# Side-chain changes in a minibinder against an RNA methyltransferase

The starting design is a helical minibinder of 88 residues, modelled with its second and third helices lying against an RNA methyltransferase from Streptophytina.

Target sequence, possibly one domain of the protein: MPIRVLTVGKKRSQGTQLLVEEYKEKLSYYCGVEDTLIKSNPKLTSDVKVQIEAEDTAMMQQLKAEDFVVVLDENGKDVISEQIADLIGDAGNTGSSRLTFCIGGPYGLGVQVRERADATIRLSSLVLNHQVALIVLMEQLYRAWTIIKGQKYHH

Starting design: MPLRNPAAFEEIRRELNELRRKYAGNAALQLSADSAEELARRLFASDDPGEIERLKEQIREAAERWSGRSKALRELAGIYRRALELAD

The two are predicted to dock like this:
Amino acid sequence: MPIRVLTVGKKRSQGTQLLVEEYKEKLSYYCGVEDTLIKSNPKLTSDVKVQIEAEDTAMMQQLKAEDFVVVLDENGKDVISEQIADLIGDAGNTGSSRLTFCIGGPYGLGVQVRERADATIRLSSLVLNHQVALIVLMEQLYRAWTIIKGQKYHH
Amino acid sequence: MPLRNPAAFEEIRRELNELRRKYAGNAALQLSADSAEELARRLFASDDPGEIERLKEQIREAAERWSGRSKALRELAGIYRRALELAD
Repeated sequence: MPIRVLTVGKKRSQGTQLLVEEYKEKLSYYCGVEDTLIKSNPKLTSDVKVQIEAEDTAMMQQLKAEDFVVVLDENGKDVISEQIADLIGDAGNTGSSRLTFCIGGPYGLGVQVRERADATIRLSSLVLNHQVALIVLMEQLYRAWTIIKGQKYHH
Repeated sequence: MPLRNPAAFEEIRRELNELRRKYAGNAALQLSADSAEELARRLFASDDPGEIERLKEQIREAAERWSGRSKALRELAGIYRRALELAD
């Protein structure tokens, strides 16, 4: 099953992009992986609500009915690495064609994306910047595959 | 967030808990049920008619998406439809 990661944000730093590419290469041995950056504040507005709505609409346009959609949110369910592995291993059994993770920008995800979500999780009790959250997610996706395949990476 | 219809929400939560027990080893179902519970809580707590109609439409769309999927997700779709009935 292919995995897609959608992040709302500004242009990534070069260091962040290099790490993302490293994880995508590592993950490519297990599954198709695609990451897409959705531009933060596309209307260049100072109104936070208008910014959130525009980002929300842009992210919704990337989602398909056949996706299993997982939203990362500070109020989501705490998960451990084994649960992420179970989610990936079960994804083909959902009848979905793609597993899609959504990471919001500085003001969070909008209402449409949150309501579309099939699952809502939290990767850390610590508050994470969206670029750091992306890297943490990519590491957990790689670790999940090593758990599924019984490899020694996960201790 | 205070509920406007606690009895309806508790009925939905009971049904979700039965589904969680039935599919205890299914991580996608467990996480989806948690998401469904939150969506139902918002539906039965909201006093904004626009938000209520948006939530109903999202629940209807989710139920339609899941009706052609796995057995577990089809059962979750049934609970979504029940929430819509209780909200009318």

Binder helix 2 rests on the target's F68, L87 and I121 and hydrogen-bonds to the backbone of D118. Binder arginines pair with target E115 and D118, while the loop after helix 3 and the start of helix 4 cover target T94. All structures and binding effects here are computed, not measured.

Each variant makes one change to the parent, the best design so far.

## A27L

What does leucine do at position 27 in helix 2?

Predicted affinity rises sharply, and this variant becomes the parent. Leucine keeps alanine's contacts with target D86 and L87, reaches Q83, and adds a backbone hydrogen bond to D90. Binder A28 also meets target D90, and binder S35 bonds to the target's D118 backbone, suggesting that the whole helix sits more snugly.

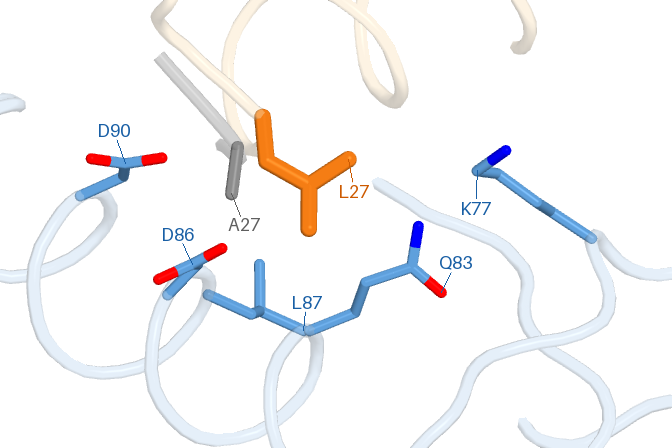
A27L, with the old side chain gray, the new one orange, and target K77, Q83, D86, L87 and D90 blue. Only one of the repeated predictions is pictured each time, with dashes for its possible hydrogen bonds; some don't hold up in repeat predictions, and the text doesn't count them.

## S32F

How does phenylalanine fare in place of S32 in helix 2?

It brings a steep fall in predicted affinity. Serine hydrogen-bonds to the backbone of target D118, whereas the variant cannot be placed reliably on the target. The ring probably lacks room where the backbones approach so closely.

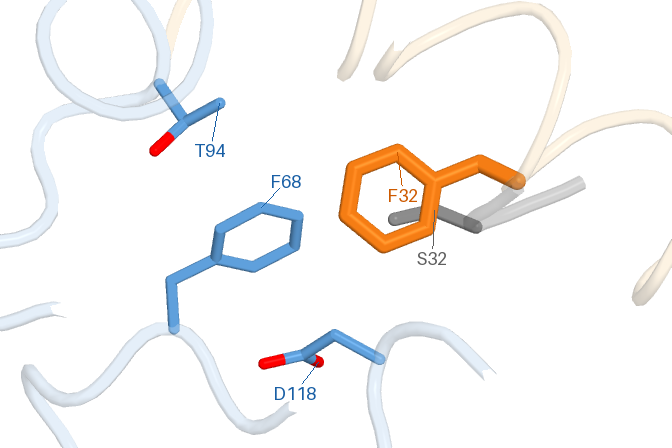
S32F with target F68, T94 and D118.

## A28V

What if A28 in helix 2 becomes valine?

Predicted affinity falls. Valine adds target A91 to alanine's contacts with F68 and D90, but binder L31 leaves target L87, and binder S32 loses its backbone-to-backbone bond with target D118. The extra bulk may prop the helix away.

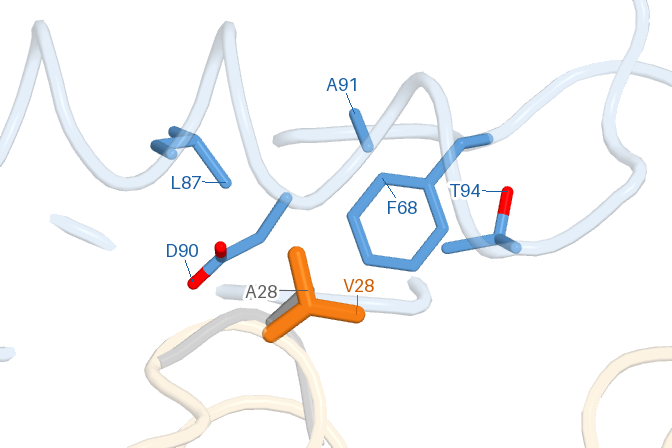
A28V among target F68, L87, D90, A91 and T94.

## R54K

What follows from exchanging R54 in helix 3 for lysine?

Predicted affinity falls a long way. Arginine forms a salt bridge with target E115, while lysine finds no lasting contact, and binder L31 slips off target I121. New contacts from binder Q58 and R69 do not compensate. Both side chains are positive, so arginine's reach and broad hydrogen-bonding tip likely matter.

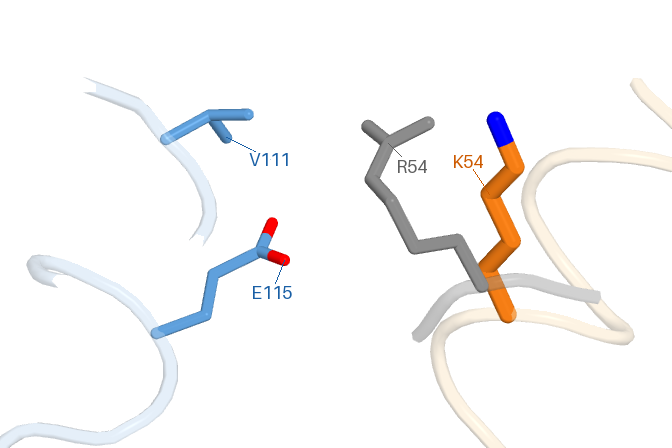
R54K beside target V111 and E115.

## Q58A

What happens when Q58 in helix 3 is shortened to alanine?

Predicted affinity rises, and the change is carried forward. Glutamine lies against target E115, which alanine only grazes. The contacts do not explain the gain, though less crowding around that glutamate is one possibility.

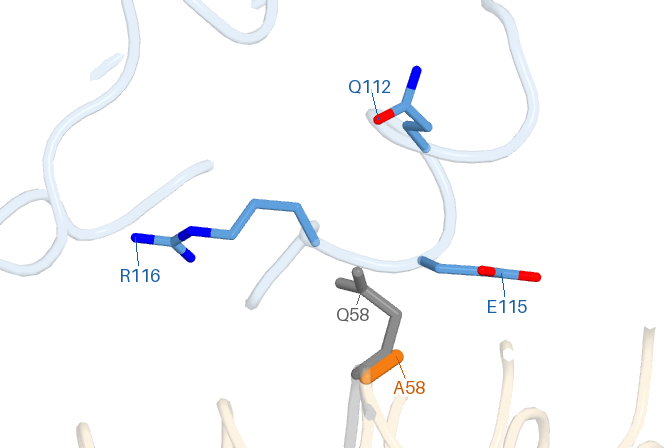
Q58A with target Q112, E115 and R116.

## S35H

How does histidine compare with S35 in helix 2?

Predicted affinity holds about level, so the parent stays. Serine's hydrogen bond to the target backbone at D118 gives way to bonds and packing at E115 and A117. Binder S32 loses its backbone-to-backbone bond, so gains and losses may cancel.

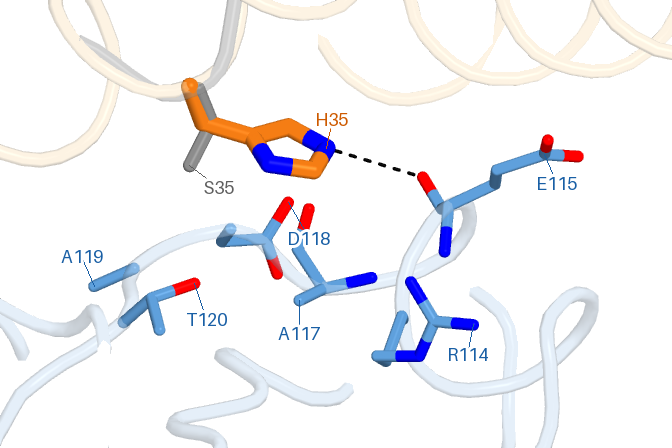
S35H near target E115, A117 and D118.

## L73F

What does phenylalanine do in place of L73 in helix 4?

The result is a rise in predicted affinity and a new parent. Leucine touches target T94, while the ring spans both T94 and F68. Binder W66 now meets T94 too, suggesting a better-filled aromatic cluster.

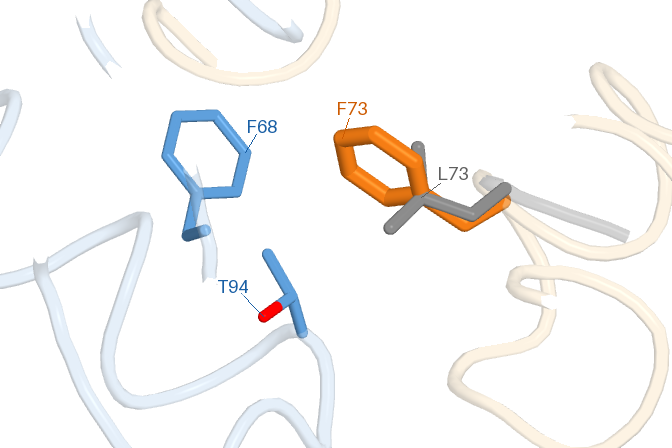
L73F with target F68 and T94.

## R42M

What if R42 in helix 2 becomes methionine?

Predicted affinity hardly moves, and arginine is retained. Its salt bridge with target E115 disappears, and methionine only brushes that residue. This bridge appears more dispensable than the one from binder R54.

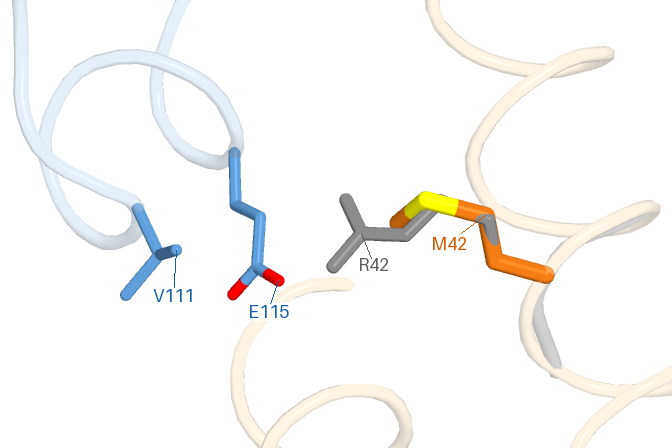
R42M beside target V111 and E115.

## R65Y

How does tyrosine fare in place of R65 in helix 3?

Predicted affinity falls sharply. Tyrosine still rests on target A65 and R116, and it hydrogen-bonds to R116 and D118, but the salt bridge to D118 is gone. That pairing seems to outweigh the cost of placing a positive charge near target R116.

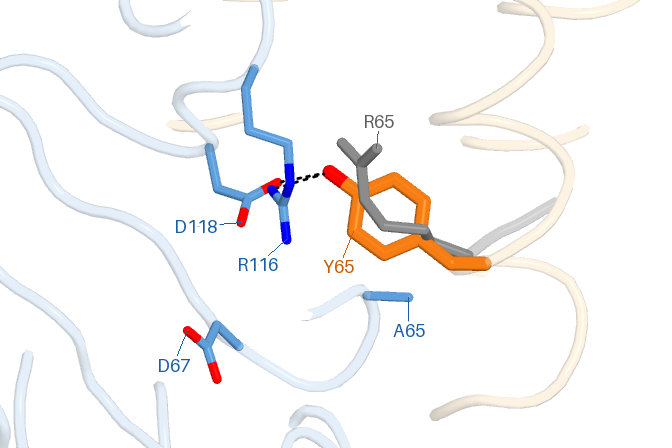
R65Y with target A65, D67, R116 and D118.

## R65W

And tryptophan at the same position?

Predicted affinity falls below the parent's. The ring lies against target A65 and E66, giving up arginine's contacts with R116 and D118, and binder W66, R69 and S70 also lose contacts. As with tyrosine, the missing salt bridge is a likely cause.

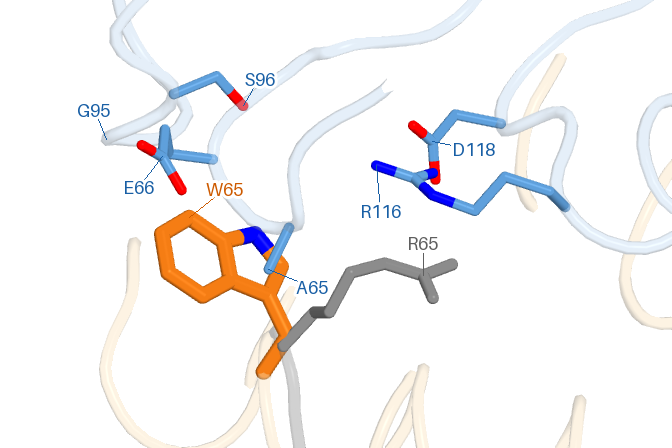
R65W among target A65, E66, R116 and D118.

## A28R

What does arginine do at position 28 in helix 2?

It causes a fall in predicted affinity. Arginine keeps contact with target F68 and D90 and hydrogen-bonds to T94 and the L87 backbone. However, alanine's backbone bond to D90 goes, as does binder S70's to T94. Together with valine, this suggests a site suited to a small residue.

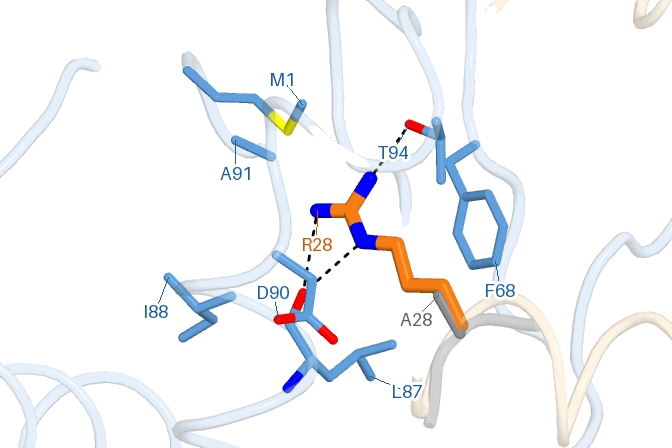
A28R with target F68, L87, D90 and T94.

## A58T

What if the alanine now at 58 in helix 3 becomes threonine?

Predicted affinity is essentially unchanged, and alanine stays. Threonine makes fuller contact with target E115, but binder R54 and L55 lose packing there, perhaps an even trade.

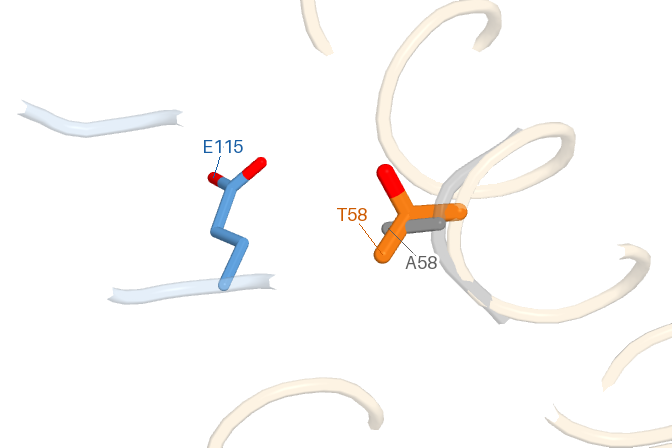
A58T beside target E115.

## S32H

How does histidine compare with S32 in helix 2?

Predicted affinity falls. Histidine touches target D118 and still bonds to its backbone, but the direct bond between the backbones is lost. So are binder R65's salt bridge and binder A28's bond to target D90, consistent with a ring wedging the surfaces apart.

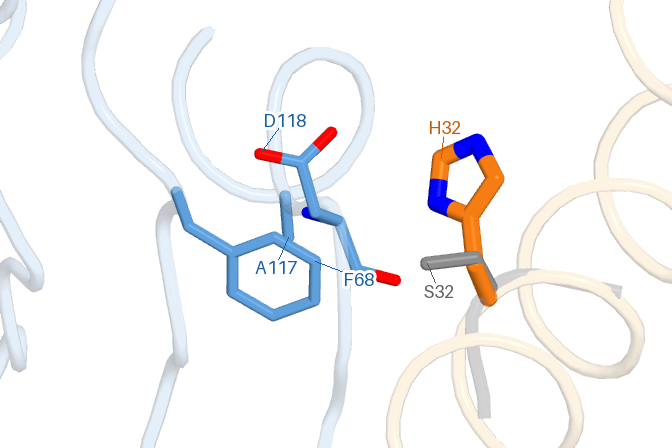
S32H with target F68, A117 and D118.

## S32T

And threonine at position 32?

Predicted affinity stays much the same, and the parent keeps serine. Threonine preserves serine's hydrogen bonds with target D118 and adds some packing, so a small hydroxyl side chain seems to fit where rings do not.

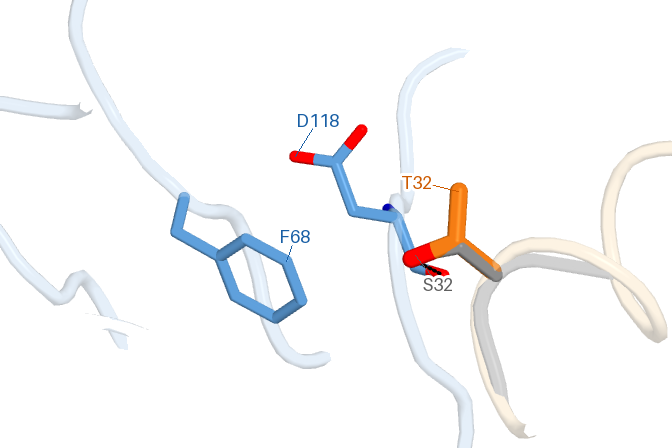
S32T near target F68 and D118.

## L31A

What happens when L31 in helix 2 is shortened to alanine?

Predicted affinity falls. Leucine nestles among target K77, L87, A119 and I121, while alanine reaches only A119, probably leaving this largely hydrophobic patch underfilled.

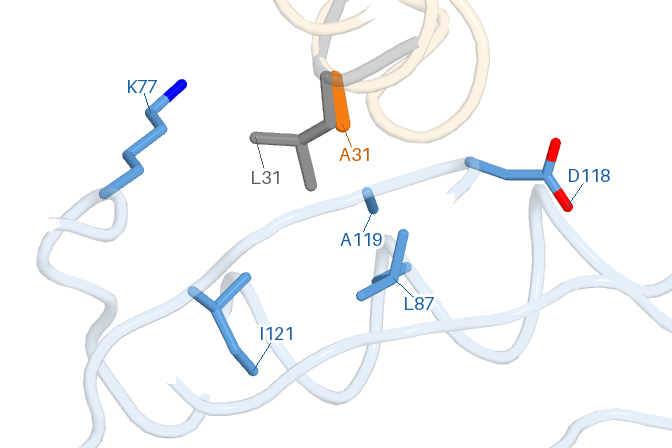
L31A among target K77, L87, A119 and I121.

## R81E

What does reversing the charge of R81 in helix 4 do?

Predicted affinity is about the same, and the change is not kept. Neither arginine nor glutamate has a stable contact with the target, which likely explains the indifference.

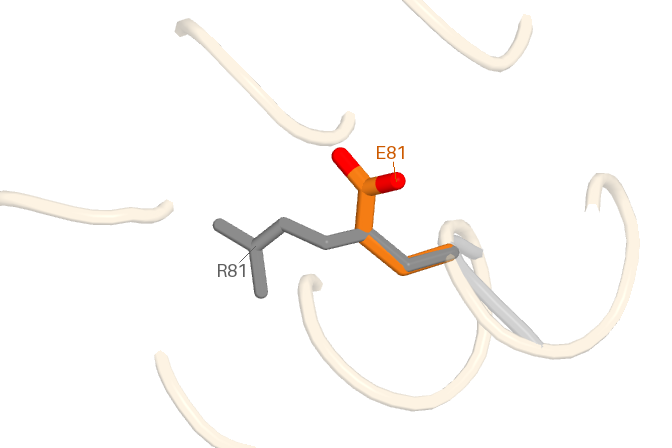
R81E, with no target residue near enough to draw.

## F73Y

What if F73 in helix 4 becomes tyrosine?

There is little difference in predicted affinity, and phenylalanine remains. Either ring covers target F68 and T94, so the hydroxyl seems to add little. Binder S35 loses its bond to the target's D118 backbone without evident net cost.

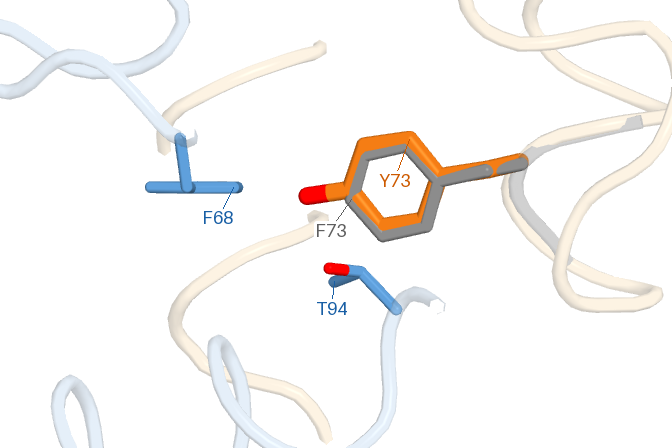
F73Y with target F68 and T94.

## The final design

The best design carries A27L, Q58A and L73F. Its predicted affinity is far above that of the start, and its interface is modelled with confidence.

Final sequence: MPLRNPAAFEEIRRELNELRRKYAGNLALQLSADSAEELARRLFASDDPGEIERLKEAIREAAERWSGRSKAFRELAGIYRRALELAD

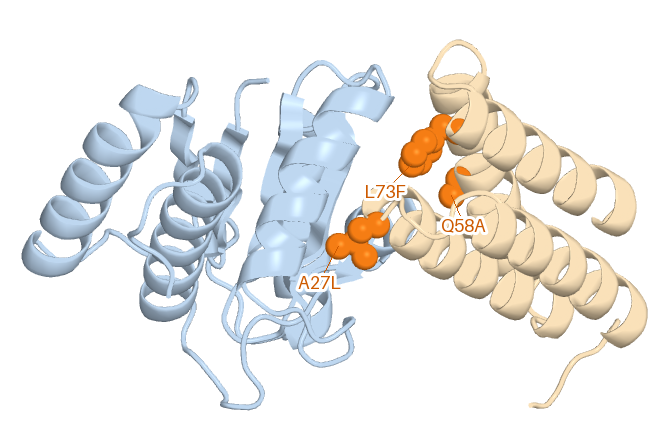
The final complex, with the target pale blue, the binder pale orange, and the side chains changed by A27L, Q58A and L73F as orange spheres.

## What does this target want from a binder?

The predictions favor substantial hydrophobic side chains at binder positions 27, 31 and 73: leucine against the target helix at Q83 and D86, leucine in the patch around L87 and I121, and an aromatic ring over F68 and T94. They also favor arginine at 54 and 65, paired with target E115 and D118 respectively.

Small residues are preferred where the chains come close: alanine at binder position 28, serine or threonine at 32, and alanine or threonine at 58. Positions 35, 42 and 81 tolerate the changes tried.

The predictions argue against bulk at 28, rings at 32 or 65, lysine at 54, and trimming L31. Added contacts tend not to help when they displace a backbone hydrogen bond or a key salt bridge.